Interviewer: What surface of the target does this binder cover?

Designer: A mostly helical patch on a DUF596 domain-containing protein from Gammaproteobacteria, with hydrophobic side chains bordered by charged ones. Structures and binding effects here are all computed, and none has been tested experimentally.

Interviewer: The target sequence is: MLLCCRDSEEFKEIVEWSQGLAVDALWLSVCKTFSCEGYNDRKRIFLQVLAELILEGRVFLANGDRLKGDVVEQIAAFDSAWPAEQDTDEALFWITKDGVSWVPGGLVWVYKDGTEVWT

The starting nanobody is: QVQLQESGGGLVQAGGSLRLSCAGSGRTLSNLALAWFRQAPGKEREFVSSIFPNGSLIVYRDSVKGRFTIARDNAANAVYLQMNSLKPEDTAVYYCAAYDYSDAKTYWGQGTQVTVSS

Predicted complex (target, then binder):
């Protein structure tokens, strides 16, 4: 496994580049850090990072309001909605090539002092 | 609909091991996201571990990493939780859960008690 825990150097690098930013920055950070991996492996790595951030309490997902459900349901929502590689827009993570909005929710970063950064 | 039945709980000394099993019926588990949760008396239910379809993603809560292992056996239509190096704080009712992508619902087992004595 290329990314297996929150203590890995790859996980730390991805978070350093993307913290406080929207979900597309998280995806780009995964893609940059794992540029030699295929699309499906980069998707898997993204979902692992997202799950770890949620479990650590560093982010929650929101679409106007905080998303309902546990981490399993929220990750499954991303997994289910995630477009096939041929349908992705290289410039716009949030929508498919044919203009369909697919992302279940955006990131809200939570800091130690309780500050929330809504992206 | 899927029905889940846990087994393998019991009383064990600290440092010991248990293997929990969860058998699915009514539907195959192969395409479902499977998880273990636990609930200690007076506390909220908490996530323990999950395994997603095709063996693609396995997640553990931090406090069990390196001690617990989740595994799916699609041929047996089951999911397992191997618990090693057990601690008194692992004492809880353990629940098997399956998320069905087709109806966006989570199905729960009845739970199995794990008690770790010091």
């Amino acid at each position: 496994m290329l990314l297996c825990c929150r203590d890995s150097e790859e996980f730390k690098e991805i978070v350093e580049w993307s913290q406080g930013l929207a979900v597309d920055a998280l995806w780009l950070s995964v893609c940059k850090t794992f540029s030699c991996e295929g699309y499906n492996d980069r998707k898997r790595i993204f979902l692992q990072v997202l799950a770890e951030l949620i479990l650590e309490g560093r982010v929650f997902l929101a679409n106007g309001d905080r998303l309902k459900g546990d981490v399993v349901e929220q990750i499954a929502a991303f997994d289910s909605a995630w477009p096939a590689e041929q349908d992705t827009d290289e410039a716009l993570f949030w929508i498919t090539k044919d203009g369909v909005s697919w992302v279940p929710g955006g990131l809200v970063w939570v800091y130690k002092d309780g500050t929330e950064v809504w992206t | 609909q899927v029905q889940l039945q846990e087994s393998g709980g019991g009383l064990v000394q600290a440092g010991g091991s248990l293997r929990l099993s969860c058998a699915g019926s009514g539907r195959t588990l192969s395409n479902l996201a499977l998880a273990w949760f636990r609930q200690a008396p007076g506390k909220e239910r908490e996530f323990v571990s999950s395994i997603f379809p095709n063996g693609s993603l396995i997640v553990y809560r931090d406090s069990v990493k390196g001690r617990f292992t989740i595994a799916r056996d699609n041929a047996a239509n089951a999911v397992y939780l191997q618990m090693n190096s057990l601690k008194p704080e692992d004492t809880a009712v353990y629940y098997c859960a399956a998320y069905d992508y087709s109806d966006a619902k989570t199905y729960w087992g009845q739970g199995t008690q794990v008690t770790v004595s010091s």

Numbering sequentially along each chain, how do they meet?

Designer: The binder's framework residues Phe37 and Phe47, with Phe52 in CDR2, surround target Val72. Binder Asp62 and Lys65 form salt bridges with target Arg6 and Glu52, while CDR3 lies along the target's Glu73 to Ser80.

Interviewer: This start is our working design. Does Phe52Pro + Leu57Trp + Val59Ala + Tyr101Gly bind better or worse?

Designer: Far worse, by prediction. No reliable pose emerges, so any explanation is inferred from the old contacts. Phe52 covers target Val72, Ile75 and Ala76, and CDR3's Tyr101 lies against target Ala76, Asp79 and Ser80. Proline and glycine cannot fill the space of those rings.

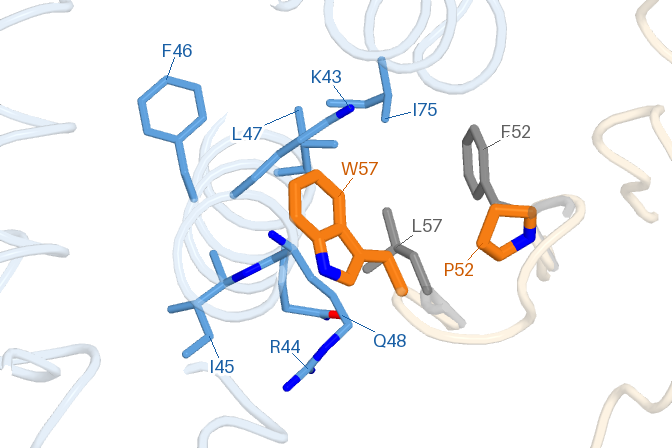
Leu57Trp and Phe52Pro overlaid on the earlier pose near target Leu47, Gln48 and Ile75, with old side chains gray, new ones orange and target residues blue. Dashes in these pictures mark polar contacts in a single prediction; the text counts only contacts that most of the models share.

Interviewer: Is Ala33Gly + Phe52Trp + Leu57Ile + Tyr101Phe an improvement?

Designer: No, a large predicted regression, with no trustworthy placement. The substitutions look conservative, but phenylalanine lacks the hydroxyl that presumably makes Tyr101's hydrogen bond to target Asp79, and tryptophan may crowd position 52.

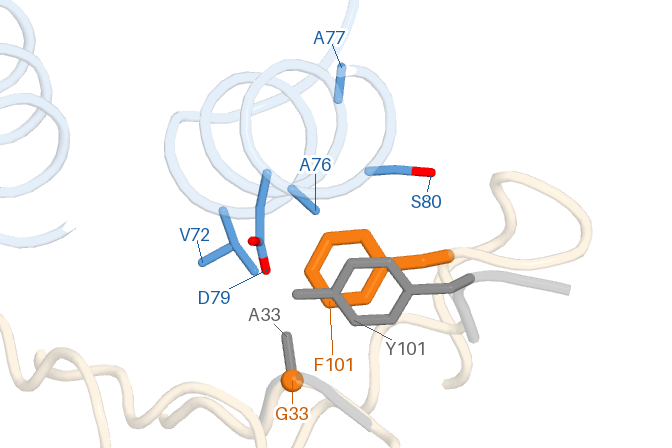
Tyr101Phe and Ala33Gly overlaid on the earlier pose near target Val72, Ala76 and Asp79.

Interviewer: Does Ser56Leu + Leu57Arg + Tyr99Ser + Tyr101Leu bind more tightly or more loosely?

Designer: Much more loosely, the models suggest, without settling on a pose. CDR2's Leu57 rests against target Leu47 and Gln48, so arginine would bring charge to a partly greasy spot near target Arg44. Both contacting CDR3 tyrosines also disappear.

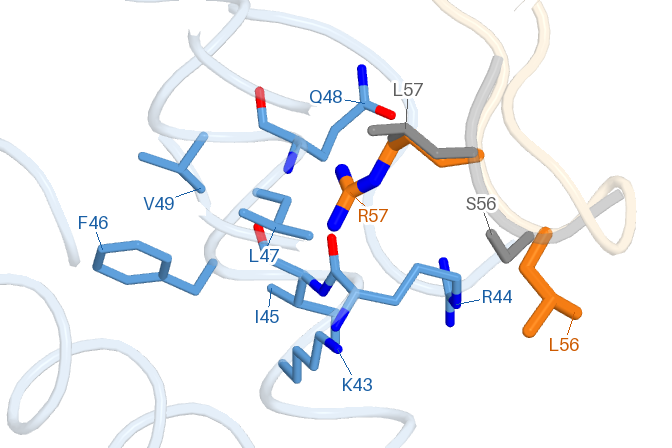
Leu57Arg and Ser56Leu overlaid on the earlier pose near target Arg44, Leu47 and Gln48.

Interviewer: Is Leu57Ile + Tyr99Lys + Tyr101Phe better or worse?

Designer: Predicted binding is far worse, and the docking is uncertain. Tyr99 lies against target Glu73 and Ala76. Lysine could in principle pair with the glutamate, but it offers no flat ring for packing.

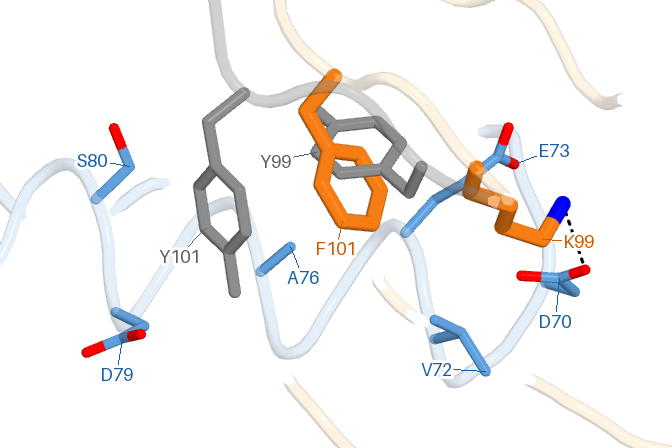
Tyr101Phe and Tyr99Lys near target Glu73, Ala76 and Asp79.

Interviewer: Does Ser50Arg + Phe52Met + Leu57Met + Tyr101Glu improve things?

Designer: No, it is a steep computed decline, with no dependable complex. Glutamate at 101 would face target Asp79, like charge against like, and arginine may not fit where CDR2's small Ser50 just grazes target Val72.

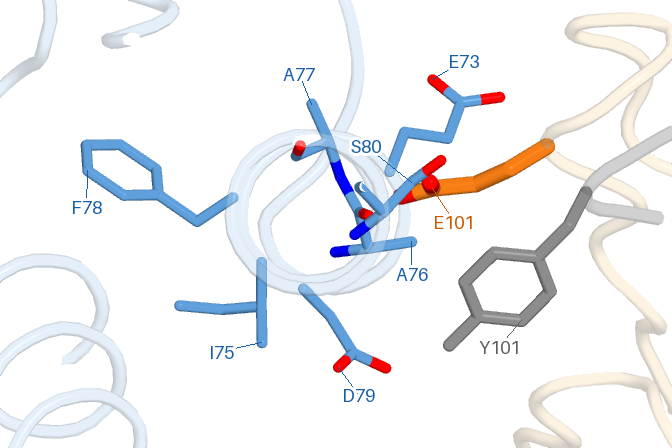
Tyr101Glu overlaid on the earlier pose near target Ala76, Asp79 and Ser80.

Interviewer: Tighter or looser with Ala33Arg + Ser50Gln + Ser56Arg?

Designer: Far looser in the prediction, which finds no clear binding mode. The old residues only brush the target, CDR1's Ala33 and CDR2's Ser50 at Val72, and Ser56 at Arg44. The main contact residues are unchanged, so long polar side chains probably crowd the interface or disturb the loops.

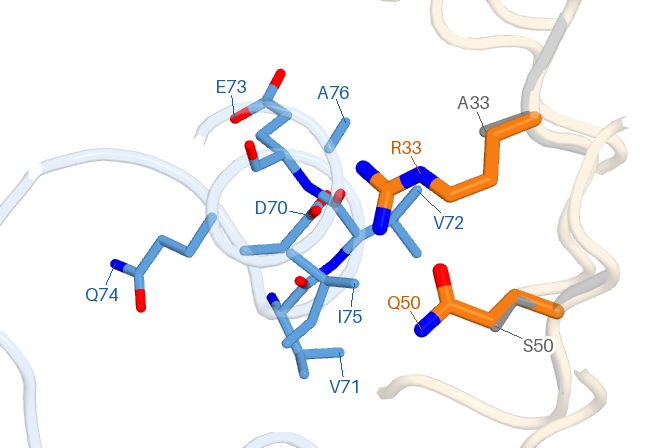
Ala33Arg and Ser50Gln overlaid on the earlier pose around target Val72.

Interviewer: Does Phe52Ile + Tyr99His + Tyr101Ala + Thr106Phe fare better or worse?

Designer: Much worse, as modeled, and no pose is convincing. The rings around target Ala76 shrink or vanish, and phenylalanine cannot reproduce the hydrogen bond from CDR3's Thr106 to target Glu73.

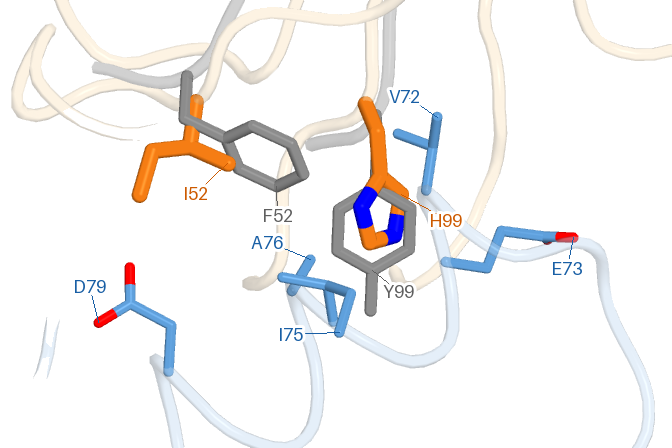
Phe52Ile and Tyr99His near target Glu73, Ile75 and Ala76.

Interviewer: Is Ser50Asp + Phe52Val + Val59Ile + Thr106Val a step forward?

Designer: No, a large predicted step back, with the binder's position unresolved. Aspartate would put charge beside hydrophobic target Val72. Valine at 106 keeps threonine's shape but loses the hydroxyl suited to target Glu73.

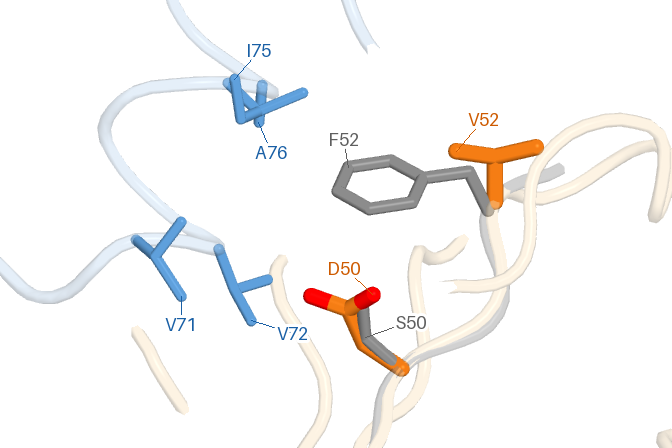
Phe52Val and Ser50Asp overlaid on the earlier pose near target Val72 and Ile75.

Interviewer: Does Phe52Tyr + Asn54Gly + Gly55Asp + Ala104Lys hold more tightly or more loosely?

Designer: More tightly, by prediction, and it becomes the working design. Tyrosine keeps an aromatic ring at 52, though here its steady contact narrows from target Val72, Ile75 and Ala76 to Ile75 alone. Positions 54 and 55 in CDR2 and 104 in CDR3 make no lasting contact before or after. The contacts don't explain the gain, and no single substitution can take credit.

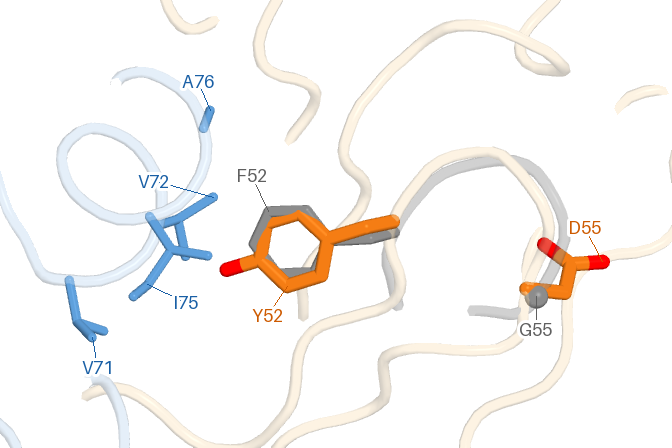
Phe52Tyr and Gly55Asp near target Val72, Ile75 and Ala76.

Interviewer: On that background, is Ala35Leu + Val59Ala + Tyr99Leu + Tyr101Phe better or worse?

Designer: Far worse, the computation says, with no credible pose. CDR1's Ala35 already touches target Val72, so leucine may be too big. Alanine at 59 would reach less far toward target Ala51, and the hydrogen bond to target Asp79 is presumably lost.

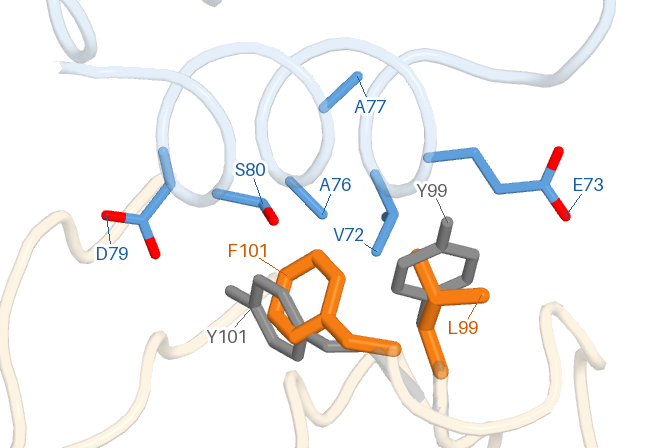
Tyr101Phe and Tyr99Leu overlaid on the earlier pose near target Glu73, Ala76 and Asp79.

Interviewer: Does Ala33Phe + Tyr52Ile + Ser56Asp + Leu57Phe bring an improvement?

Designer: No, a major predicted setback, without a reliable arrangement. Aspartate at 56 might complement target Arg44, but the variant also removes the ring against target Ile75 and adds bulk near target Val72 and Leu47.

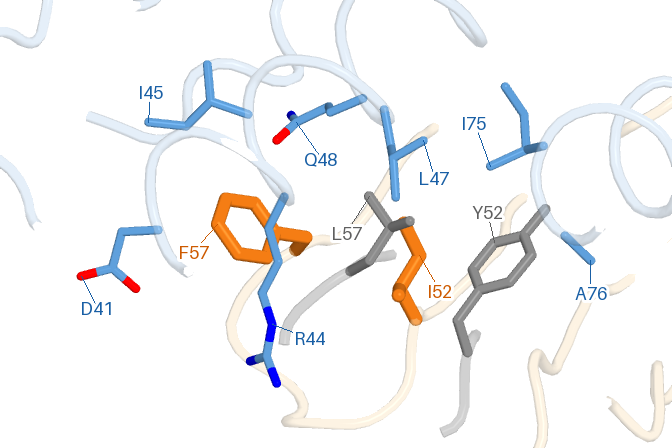
Leu57Phe and Tyr52Ile near target Arg44, Leu47 and Ile75.

Interviewer: Is binding tighter or looser with Ala35Gly + Tyr52His + Leu57Tyr?

Designer: Expected binding is much looser, and the placement is doubtful. Glycine gives up the methyl group touching target Val72, while histidine is a smaller, more polar partner for target Ile75. Either could weaken the hydrophobic center.

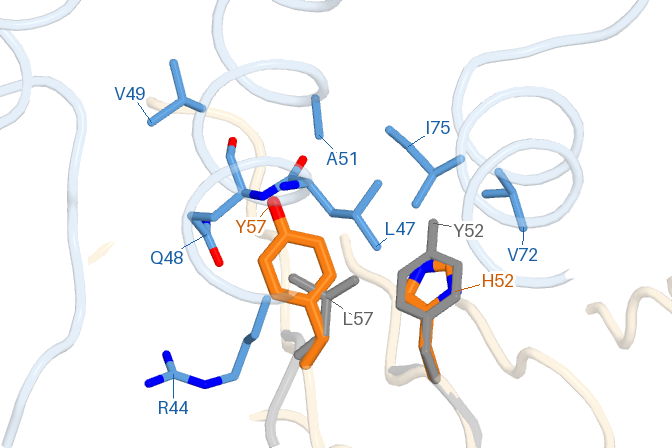
Leu57Tyr and Tyr52His overlaid on the earlier pose near target Leu47, Gln48 and Ile75.

Interviewer: Better or worse for Ala33Leu + Ser50Arg + Tyr99Phe + Tyr101Thr?

Designer: Far worse in the models, which yield no firm pose. Two small residues beside target Val72 grow at once. Threonine retains a hydroxyl at 101 but is probably too short to reach target Asp79.

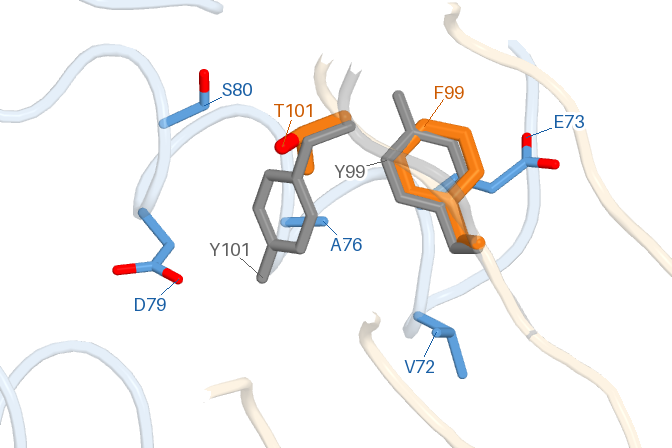
Tyr99Phe and Tyr101Thr overlaid on the earlier pose near target Glu73, Ala76 and Asp79.

Interviewer: Is Asn31Asp + Leu32Trp + Thr106Ser an improvement?

Designer: Yes, a predicted improvement, and it carries forward as the working design. Serine preserves the hydrogen bond to target Glu73, so threonine's methyl seems dispensable. CDR1 positions 31 and 32 have no steady target contact either way. They might influence loop shape, but the contacts leave the gain unexplained.

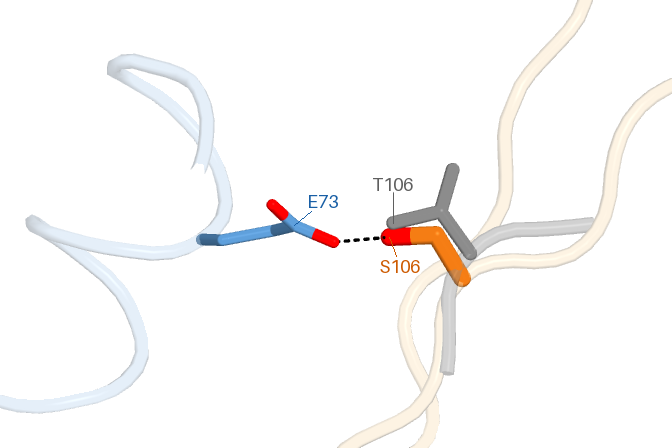
Thr106Ser beside target Glu73.

Interviewer: Does Tyr52Asn + Ser56Leu + Ser106Arg bind more tightly or more loosely than that?

Designer: Much more loosely, by prediction, despite new contacts. Asn52 hydrogen-bonds to target Asp79, Leu56 meets target Leu2, and Arg106 forms salt bridges with target Asp70 and Glu73. But the working design's Tyr52 covers target Val72, Ile75 and Ala76, and that packing is gone. Exposed polar interactions compete with water and may not repay the loss.

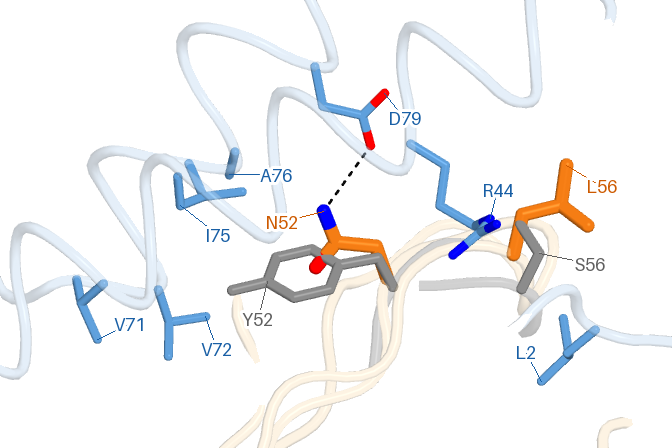
Tyr52Asn and Ser56Leu near target Leu2, Ile75 and Asp79.

Interviewer: Does Ala35Trp + Leu57Tyr + Ile58His come out better or worse?

Designer: Far worse, as computed, and the binder adopts a different pose. Trp35 still touches target Val72, but position 57 leaves target Arg44, Leu47 and Gln48 for Leu3, and position 58 loses its faint contact with target Gln48. The larger rings plausibly cannot fit the earlier arrangement.

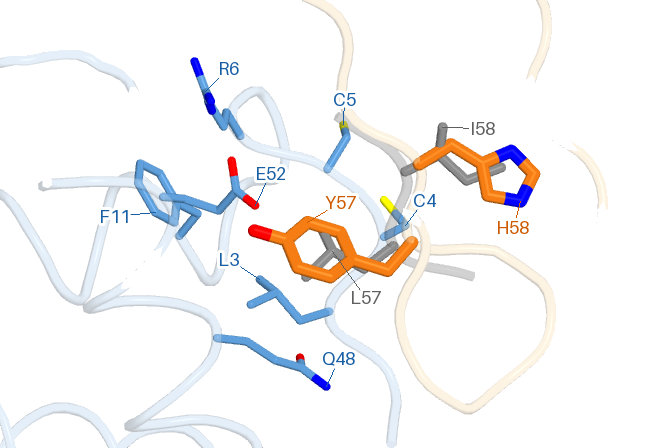
Leu57Tyr and Ile58His near target Leu3, Arg6 and Gln48, with the old binder overlaid on the new pose.

Interviewer: Does Tyr52Asp + Leu57Phe + Val59Gly + Tyr101Glu improve binding?

Designer: No, the prediction drops sharply and gives no secure pose. Acids replace both rings near target Ala76 and Asp79, likely trading packing for repulsion, and glycine leaves no side chain to meet target Ala51.

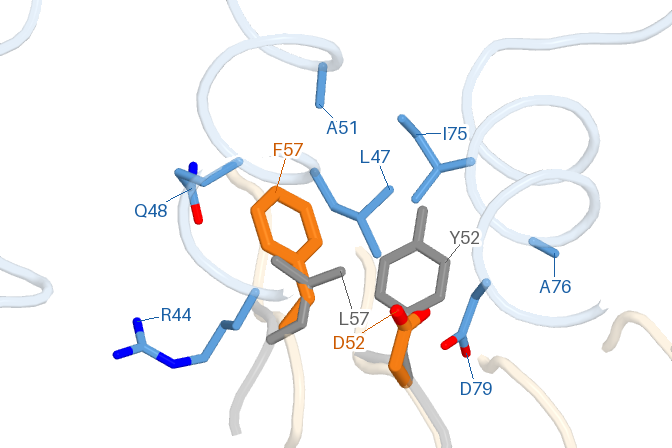
Leu57Phe and Tyr52Asp overlaid on the earlier pose near target Leu47, Ile75 and Asp79.

Interviewer: Tighter or looser for Tyr52Phe + Pro53Tyr + Tyr99Phe + Tyr101Pro?

Designer: Far looser, the modeling indicates, with no well-defined complex. Phenylalanine at 52 is compatible with the starting pose, so suspicion falls elsewhere. Pro53 just skims target Asp79 and may shape CDR2, while proline at 101 removes the ring and hydrogen bond and constrains CDR3.

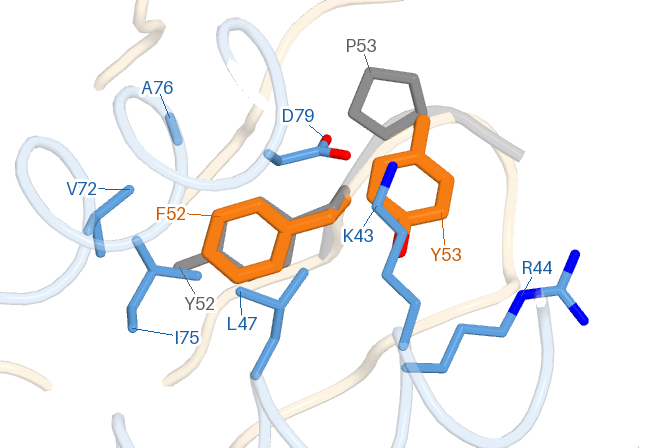
Tyr52Phe and Pro53Tyr near target Val72, Ile75 and Asp79.

Interviewer: Is Ser50Thr + Tyr99Arg + Tyr101Phe better or worse?

Designer: Much worse, by prediction, and it cannot be placed reliably. Like lysine earlier, arginine at 99 brings no rescue despite nearby target Glu73. Both variants also lose Tyr101's hydroxyl, so the causes cannot be separated.

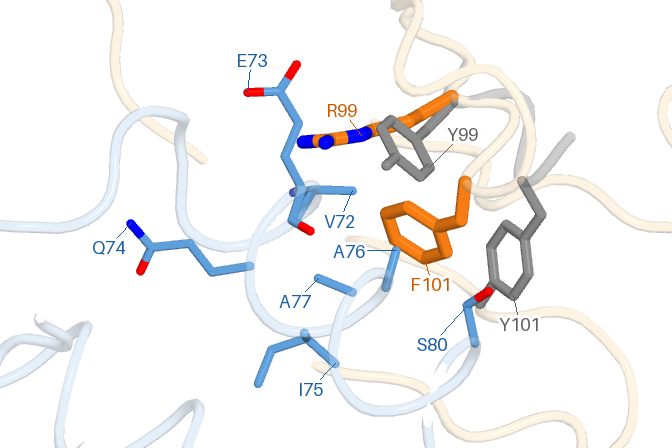
Tyr99Arg and Tyr101Phe overlaid on the earlier pose near target Glu73, Ala76 and Ser80.

Interviewer: Which design ranks best overall?

Designer: The one carrying Asn31Asp + Leu32Trp + Phe52Tyr + Asn54Gly + Gly55Asp + Ala104Lys + Thr106Ser. It is predicted to bind far better than the start, with a confidently modeled interface.

Its sequence is: QVQLQESGGGLVQAGGSLRLSCAGSGRTLSDWALAWFRQAPGKEREFVSSIYPGDSLIVYRDSVKGRFTIARDNAANAVYLQMNSLKPEDTAVYYCAAYDYSDKKSYWGQGTQVTVSS

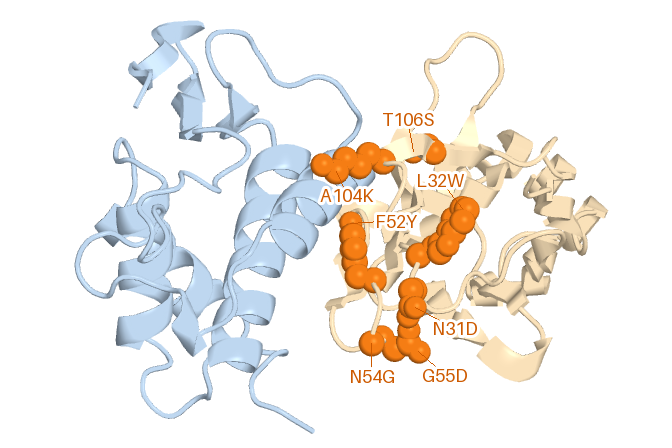
The whole final complex, with the target pale blue, the binder pale orange and side chains differing from the start as orange spheres.

Interviewer: What does this target want from a binder?

Designer: The predictions favor hydrophobic cover around target Val72, from binder Phe37, Phe47, a small Ala35, and tyrosine or phenylalanine at 52. They favor keeping aliphatic Leu57 and Val59 against target Leu47 and Ala51, and Tyr99 and Tyr101 around target Ala76. At the polar rim, binder Tyr101 hydrogen-bonds to target Asp79, a small hydroxyl residue at 106 meets target Glu73, and binder Lys65 pairs with target Glu52.

Substitutions always come in groups, so individual preferences remain inferences. Both predicted gains preserve the chemistry of the contacts and otherwise alter loop positions with no steady hold on the target. The predictions argue against bulk or charge at binder positions 33, 35 and 50, replacing Leu57, Tyr99 or Tyr101, placing acids near target Asp79, and trading aromatic packing for polar contacts.